# Fitting a helical minibinder to an IstB-like protein

This site on an IstB-like ATP-binding domain-containing protein mixes oily and aromatic side chains with charged ones, mostly along helices. A binder must cover the nonpolar surface without stranding polar groups away from water and from any partner. Our binder has 71 residues in three helices.

Target sequence: MKSLSDVIHANPAWERLMEKAKQSEEALYRHELISELLDKFPDEKFDISQLYEYRDTNISCKTCRGLESCSNFFPGHRMTVVEEKGFRPHLTYSPCDYQKSHAYQRKTKSLIKSQFVPEHILNSTFETMEKDAYRIEAIKAAITFCLNFERGETTRGLYLFGQFGVGKSAIAGAMTQELAKRGVDVLMVYVPDFLMEIKASIETGGMEQKLEALKTVSVLILDDMGAEAITAWTRDEVLGPILQSRMEKLPTIYTSNLTLSELTDHLANAKNERQPNYRNAARVMERIEPFVDFCEVKGRNRRRNQKQVSN

Starting binder: SYEPYLLHVLIELAATMKRKGITSPELIDLFEELFNILDAIDQSDDGDEAARNKAEREAYKVATILRYLIS

Modelled complex:
Amino acid sequence: MKSLSDVIHANPAWERLMEKAKQSEEALYRHELISELLDKFPDEKFDISQLYEYRDTNISCKTCRGLESCSNFFPGHRMTVVEEKGFRPHLTYSPCDYQKSHAYQRKTKSLIKSQFVPEHILNSTFETMEKDAYRIEAIKAAITFCLNFERGETTRGLYLFGQFGVGKSAIAGAMTQELAKRGVDVLMVYVPDFLMEIKASIETGGMEQKLEALKTVSVLILDDMGAEAITAWTRDEVLGPILQSRMEKLPTIYTSNLTLSELTDHLANAKNERQPNYRNAARVMERIEPFVDFCEVKGRNRRRNQKQVSN
Amino acid sequence: SYEPYLLHVLIELAATMKRKGITSPELIDLFEELFNILDAIDQSDDGDEAARNKAEREAYKVATILRYLIS
């Protein structure tokens, strides 16, 4: 089992890389953008990595041709100094003029849309989320999806599986925040209540517009899949068409307390069917299983597990 | 071009992980991945800027993941 110290000491490259970093630091402090910043704030100490990004993004933005050609690590953003009354000056990312103009045009459409999802779930962030050993792999997979998403290229989603109360929905909520931060529209839907709402809309109309939002959003998150009272109609005429429209084109994220096998059983046992319908369940599952990475969200190994062991 | 920034990110992440006493194998593996990418970038001897830029973007993503996970 290796430690951080083992990684550093096992490879002689560490000292070489540190020497290179030190040498480049000298040139950094002589750059006109950096000397001007430090002259203005002589008592402040900024992180060196932020100073590099301050220099580099302010250089690249001088020749910028628009968001589609942006080479910054955080596209549409540059490192800026912020002065606020009562606070010390600090460096932070700010949207560039192209990003501001783009966001203004979309001002009437929130990048994050939700149906029947509690606000505290939607306000979850990866920064504030507890990083216990049992959830790290699932949190990593969620972050990796958000950082790698590219509309028109990303087609695979995630299936976040775990027991009730292990934080699956909080991970999904943090994904909405990260995607929106990166300019990606996302819709998070609590499945049981959505399916009840769709059933109600048969009489009143407007079902097609509601379904269209789920079919076309860049990232769809279906929260608590398998907790609904499934009917043949919702399986075949609501879920099926939504997933058919998205498969191979747009990623869908699921949270569920059911394994993929258990979800198949759930879909096969619709409320008003006399016999299980595994054929139609399989048709829906073919639109899910090949297009997700399965990620287990493990729970804390605390009092429940201690009680089970002691009994 | 982005190598000096990423090297300082690596140093800063190492310092944070040491200060917090991080022992998680998953987090140490991410740190090692970032380190190995930057080692490869530094040892590259070509003018293939496309390959270098791709490697630098991958390093940035790994660093971002690690930064979130240790925050």

All structures and binding outcomes here are computed predictions, not measurements. In each step, a script mutates the incumbent, meaning the best design so far, and the result is compared with it.

## Step 1: S1F/K61W

Binder S1, at the chain's tip, grazes target D56, and K61 in helix 3 hydrogen-bonds to target N148. With both made aromatic, predicted affinity is lower, and the starting design remains the incumbent.

The mutant cannot be placed reliably on the target, so contacts offer no explanation. Losing a polar partner or exposing large rings may contribute.

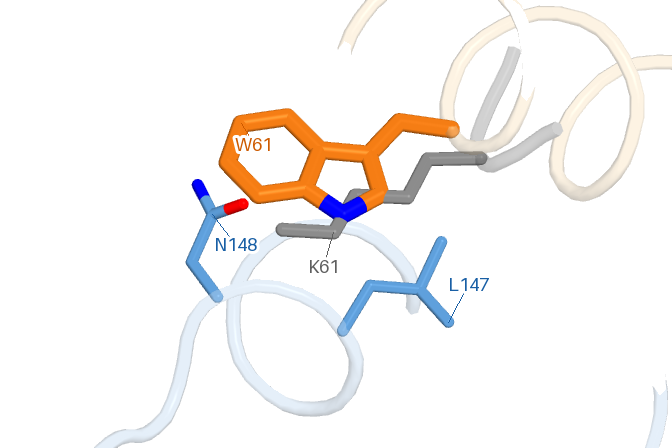
K61W beside target L147 and N148, with the old side chain gray, the new one orange and target residues blue. Throughout, dashed lines are the polar contacts of just the one model drawn; a bond that most other predictions lack is treated as absent in the text.

## Step 2: F31P/Y68E

F31 in binder helix 2 nestles among target L4, V7, I8 and W14. Y68 in helix 3 lies against target F126, E127, I143 and E178, its side chain hydrogen-bonding to E178 and K181. The pair ranks far worse and is discarded.

No trustworthy bound structure emerges. Proline is a natural suspect, since it removes a well-packed ring and disrupts helical hydrogen bonding, but E68 could also repel the target's nearby glutamates.

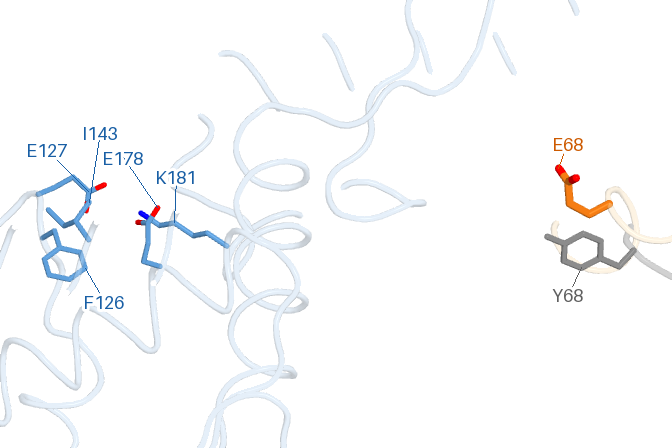
Y68E with target F126, E127, I143, E178 and K181.

## Step 3: P4G/D29M/L69I

P4 in helix 1 rests on target S24 and Y52, D29 in helix 2 forms a salt bridge with target K2, and L69 in helix 3 meets target I139, K140 and I143. Predicted binding is essentially unchanged, so the incumbent stays.

G4 makes only glancing contact, M29 finds no lasting partner, and I69 sits against target I136 and K140. The proline packing and this salt bridge appear dispensable, unless gains elsewhere mask their loss.

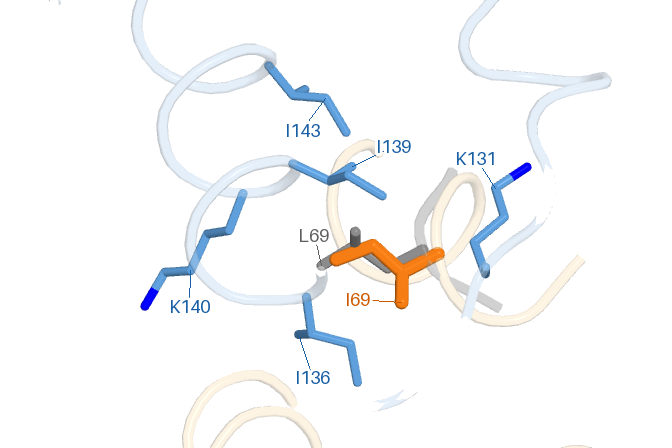
L69I among target I136, I139, K140 and I143.

## Step 4: L7E/K61L

L7 in helix 1 lies along target L17, K20 and A21, while binder K61 bonds to target N148. These mutations are expected to hurt, and neither is kept.

E7 forms a salt bridge with target K20 but abandons L17 and A21. L61 trades its hydrogen bond for contact with target L147. An ion pair may be poor compensation for lost nonpolar packing, although either mutation could be responsible.

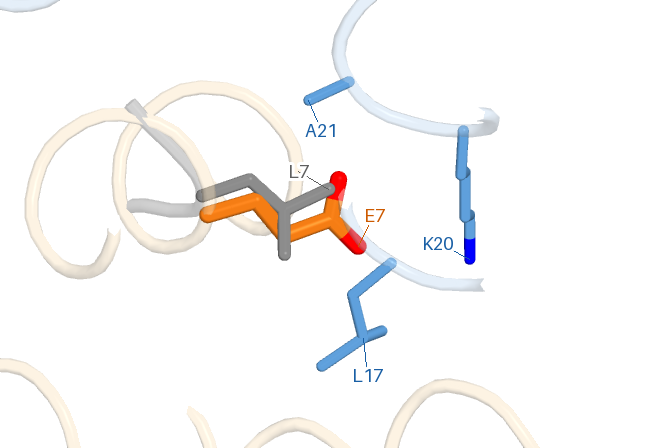
L7E facing target L17, K20 and A21.

## Step 5: H8M/L69Y

H8 in helix 1 fits among target A21, I48, S49 and Y52, hydrogen-bonding to the A21 backbone. Binder L69 touches target I139, K140 and I143. Predicted binding is reduced, leaving the incumbent in place.

M8 retains only target I48 and Y52. Y69 leaves target K140 and I143 and bonds to the backbone of D132, R135 and I136. Because new hydrogen bonds replace bonds to water, they may not repay the packing surrendered at the two positions.

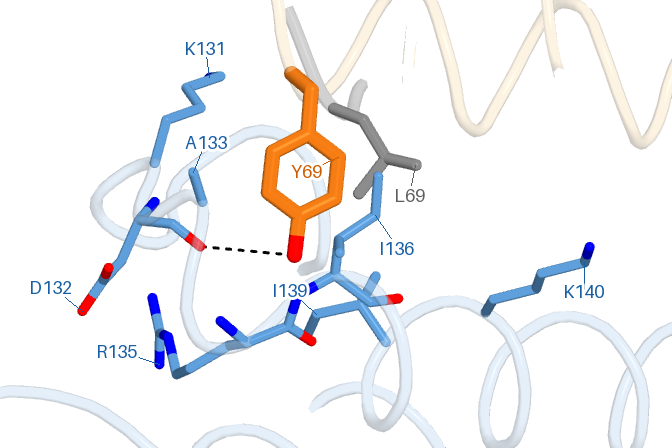
L69Y near target D132, A133, R135, I136 and I139.

## Step 6: V9S/F35Y/Q43M

V9 in helix 1 brushes target S49. In helix 2, F35 covers target N11, A13, W14 and L17, and Q43 leans on target R16. This variant ranks worse and is dropped.

S9 has no stable contact, M43 still meets target R16, and Y35 adds packing plus hydrogen bonds to the backbone of target I8, N11 and W14. These richer contacts do not explain the decline, a reminder that more contacts need not mean higher predicted affinity.

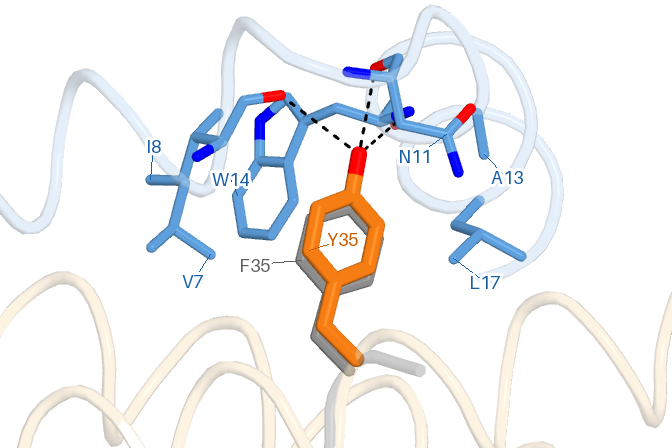
F35Y with target V7, I8, N11, A13, W14 and L17.

## Step 7: L10D/L27N

L10 in helix 1 touches target W14, and L27 in helix 2 touches target I136. Making both polar is predicted to impair binding, so the leucines stay.

The modelled placement is too uncertain to interpret. Plausibly, aspartate and asparagine pay to shed water and receive little in return from nonpolar partners.

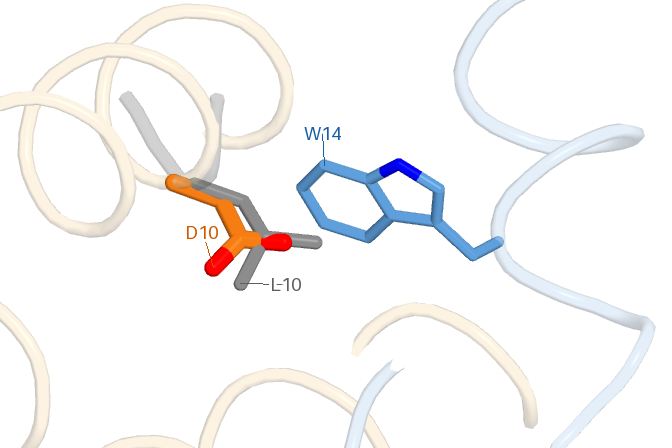
L10D next to target W14.

## Step 8: Y5F/I65E

Y5 in helix 1 contacts target S49, Y52, E53 and F73, while I65 in helix 3 sits on target I143, T144 and L147. Predicted affinity is higher, and this variant becomes the incumbent.

F5 keeps most of the ring's packing. E65 lies against target K140 and I143 and hydrogen-bonds to T144. Removing a hydroxyl with no target bond may help, as may placing an acid near lysine; this step cannot separate them.

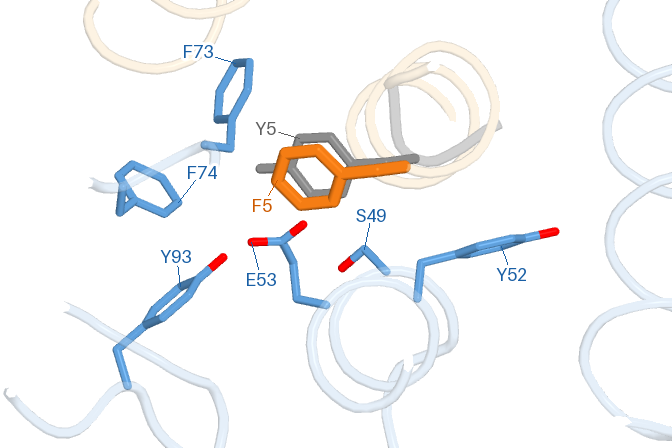
Y5F among target S49, Y52, E53 and F73.

## Step 9: Y2K/E56Y

Y2 in helix 1 bonds to the backbone of target S71 and touches target F73, which E56 in helix 3 scarcely reaches. The pair is expected to help, and both mutations carry forward.

Binder K2 and Y56 now both press against target F73, as does binder L6. Fuller enclosure of this loop's aromatic ring is a likely reason.

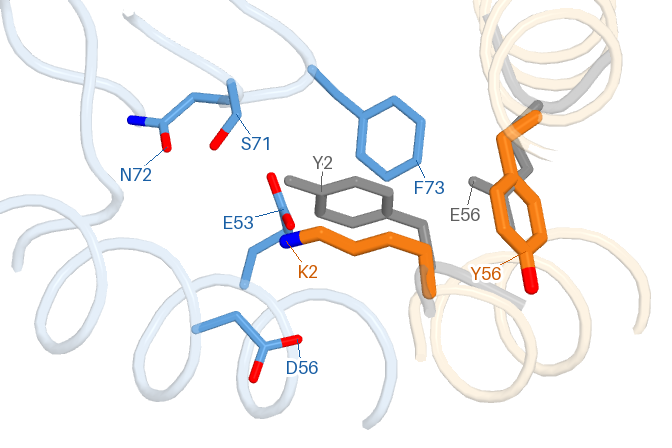
Y2K/E56Y around target F73, with target E53, D56, S71 and N72.

## Step 10: H8Q/I28L

Binder H8 bonds to the target A21 backbone and also contacts target E25, I48, S49 and Y52. I28 in helix 2 meets target K2 and S3. The variant ranks about level with the incumbent and is not adopted.

Q8 keeps target I48, S49 and Y52 without the hydrogen bond, and L28 shifts to target S3 and L4. That bond therefore seems nonessential.

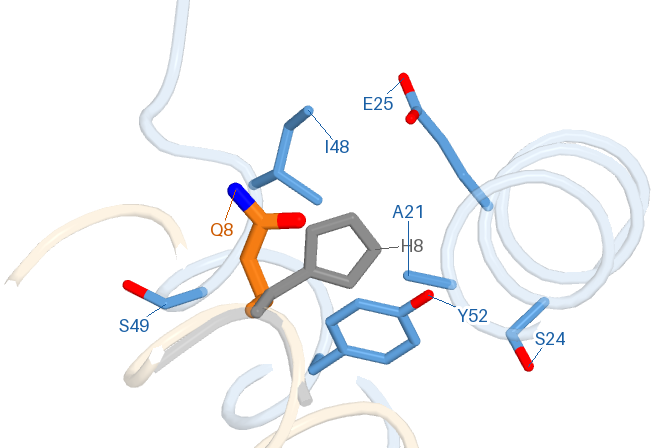
H8Q with target A21, E25, I48, S49 and Y52.

## Step 11: H8Q/E26I/E65A

Binder H8 starts with those same partners. E26 in helix 2 sits near the like charge of target E137, and binder E65 pairs with target K140, bonds to T144 and touches I143. Predicted affinity hardly moves, and the incumbent is retained.

Q8 behaves as before, I26 contacts target E137, and A65 nearly loses touch with the target. Relief of repulsion might offset the lost E65 interactions, or each effect may simply be small.

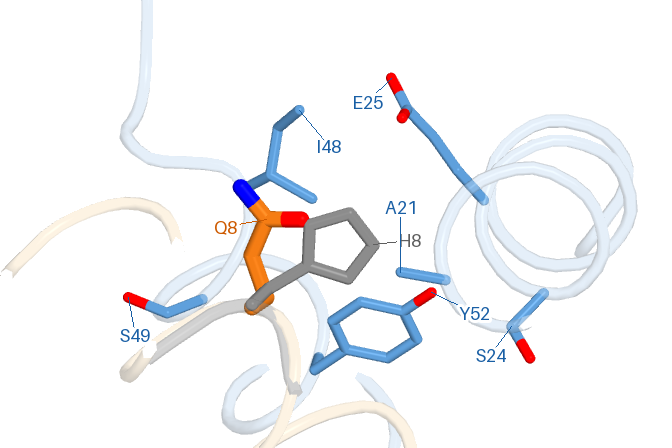
H8Q beside target A21, S24, E25, I48, S49 and Y52.

## Step 12: L7I/D39Q

Binder L7 contacts target L17, K20 and A21. D39 in helix 2 touches target A13 and forms a salt bridge with R16. Predicted binding is about the same, so neither mutation carries forward.

I7 preserves leucine's partners, and Q39 exchanges the salt bridge for a hydrogen bond to target N11. Substituting similar chemistry probably explains the tolerance.

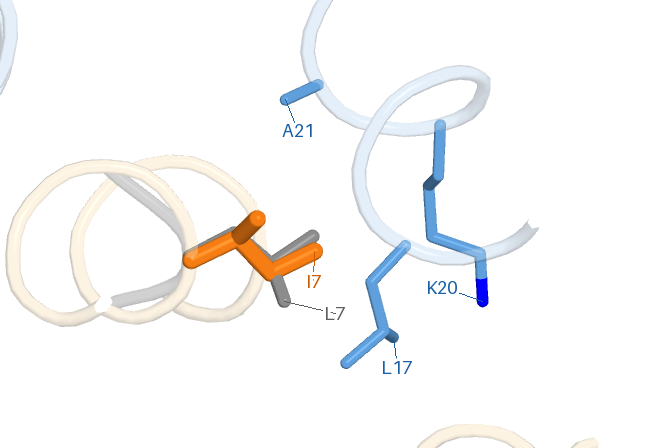
L7I against target L17, K20 and A21.

## Step 13: L7F/E12T/D42R

Binder L7 again starts on target L17, K20 and A21. E12 in helix 1, though close to target D47, bonds to the backbone of target I48 and S49 and to the S49 side chain. D42 in helix 2 bridges target R16 and K20. Predicted affinity is far lower, and the incumbent stands.

F7 moves toward target W14 and M18, T12 loses the hydrogen bonds, and R42 puts a positive charge beside target R16, which also loses its bridge to binder D39. Charge reversal and lost hydrogen bonds are both credible causes, and the bulkier ring may contribute.

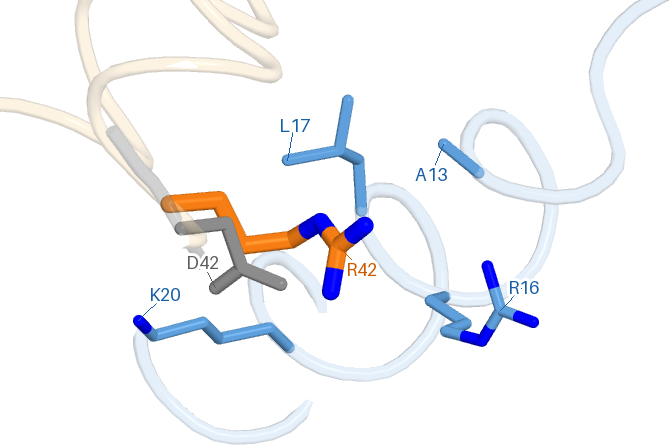
D42R near target A13, R16, L17 and K20.

## Step 14: E26I/F35L/Y68Q

Binder E26 neighbours target E137, F35 covers target V7, N11, A13, W14 and L17, and Y68 contacts target F126, E127, I143 and E178. Together the mutations are predicted to improve binding, giving a new incumbent.

I26 now lies against target I136, E137 and K140. L35 touches only target N11, which gains a bond from binder N36. Q68 keeps target I143 and the hydrogen bond to E178. Replacing repulsion with packing may help, but E26I brought no net gain in step 11, so its companions probably matter.

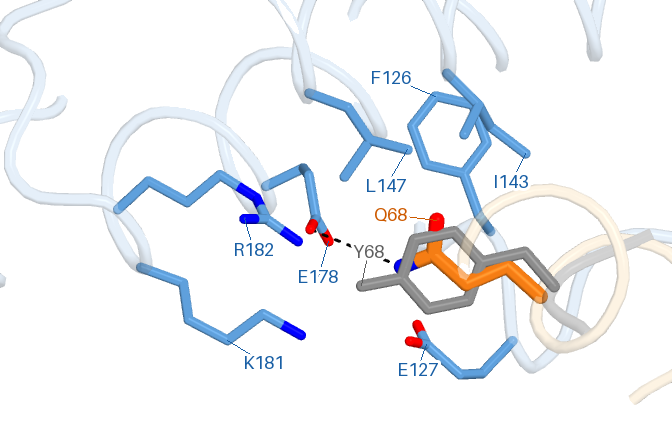
Y68Q with target F126, E127, I143 and E178.

## Step 15: I11V/E32Y/D42E

I11 in helix 1 touches target M18. In helix 2, E32 pairs with target K2 and touches V7, while D42 bridges target R16 and K20. The combination ranks worse and is set aside.

V11 still reaches target M18 and Y32 target V7, but the bridge from position 32 is gone, and E42 bridges only target R16. Diminished charge pairing is a reasonable, though unisolated, explanation.

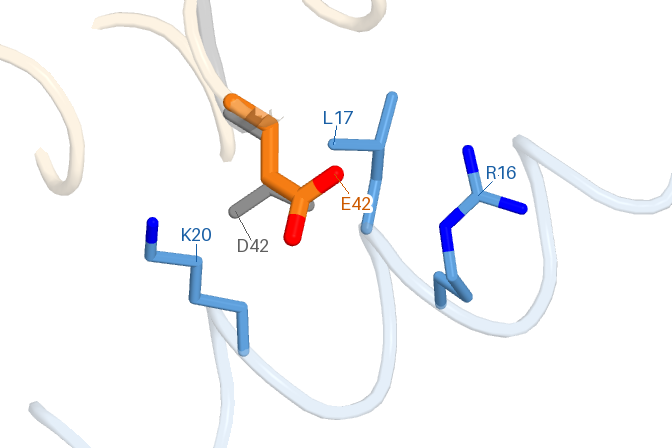
D42E facing target R16, L17 and K20.

## The resulting design: Y2K/Y5F/E26I/F35L/E56Y/I65E/Y68Q

The best design is the incumbent from step 14, which also carries the mutations of steps 8 and 9. It ranks far better than the start, with a confidently predicted interface.

Final binder: SKEPFLLHVLIELAATMKRKGITSPILIDLFEELLNILDAIDQSDDGDEAARNKAYREAYKVATELRQLIS

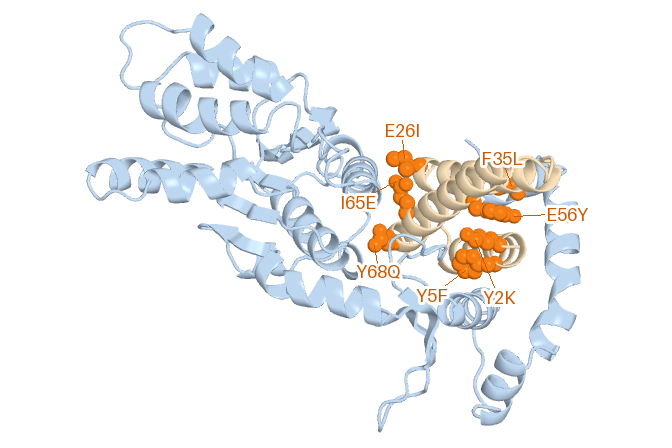
The final complex, with the target pale blue, the binder pale orange and side chains that differ from the start as orange spheres.

## What this target wants

The predictions favor a nonpolar core, with binder L7, L10, I11 and F31 covering target L4, V7, I8, W14, L17 and M18. Leucine or isoleucine suits position 7. They also favor aromatic F5, Y56 and Y60 around target F73, and aliphatic I26, L27 and L69 around target I136.

Among polar contacts, the favored design keeps acids at binder positions 12, 32 and 42, facing target S49, K2 and the R16 and K20 pair, respectively. Glutamate suits position 65, glutamine is tolerated at 8 and 39, and positions 35 and 68 need no ring, since leucine and glutamine serve.

The predictions argue against proline at binder position 31, positive charge at 42, acids at 7 or 10, and tyrosine at 35 or 69. Every mutation was tested alongside others, so each of these preferences remains an inference.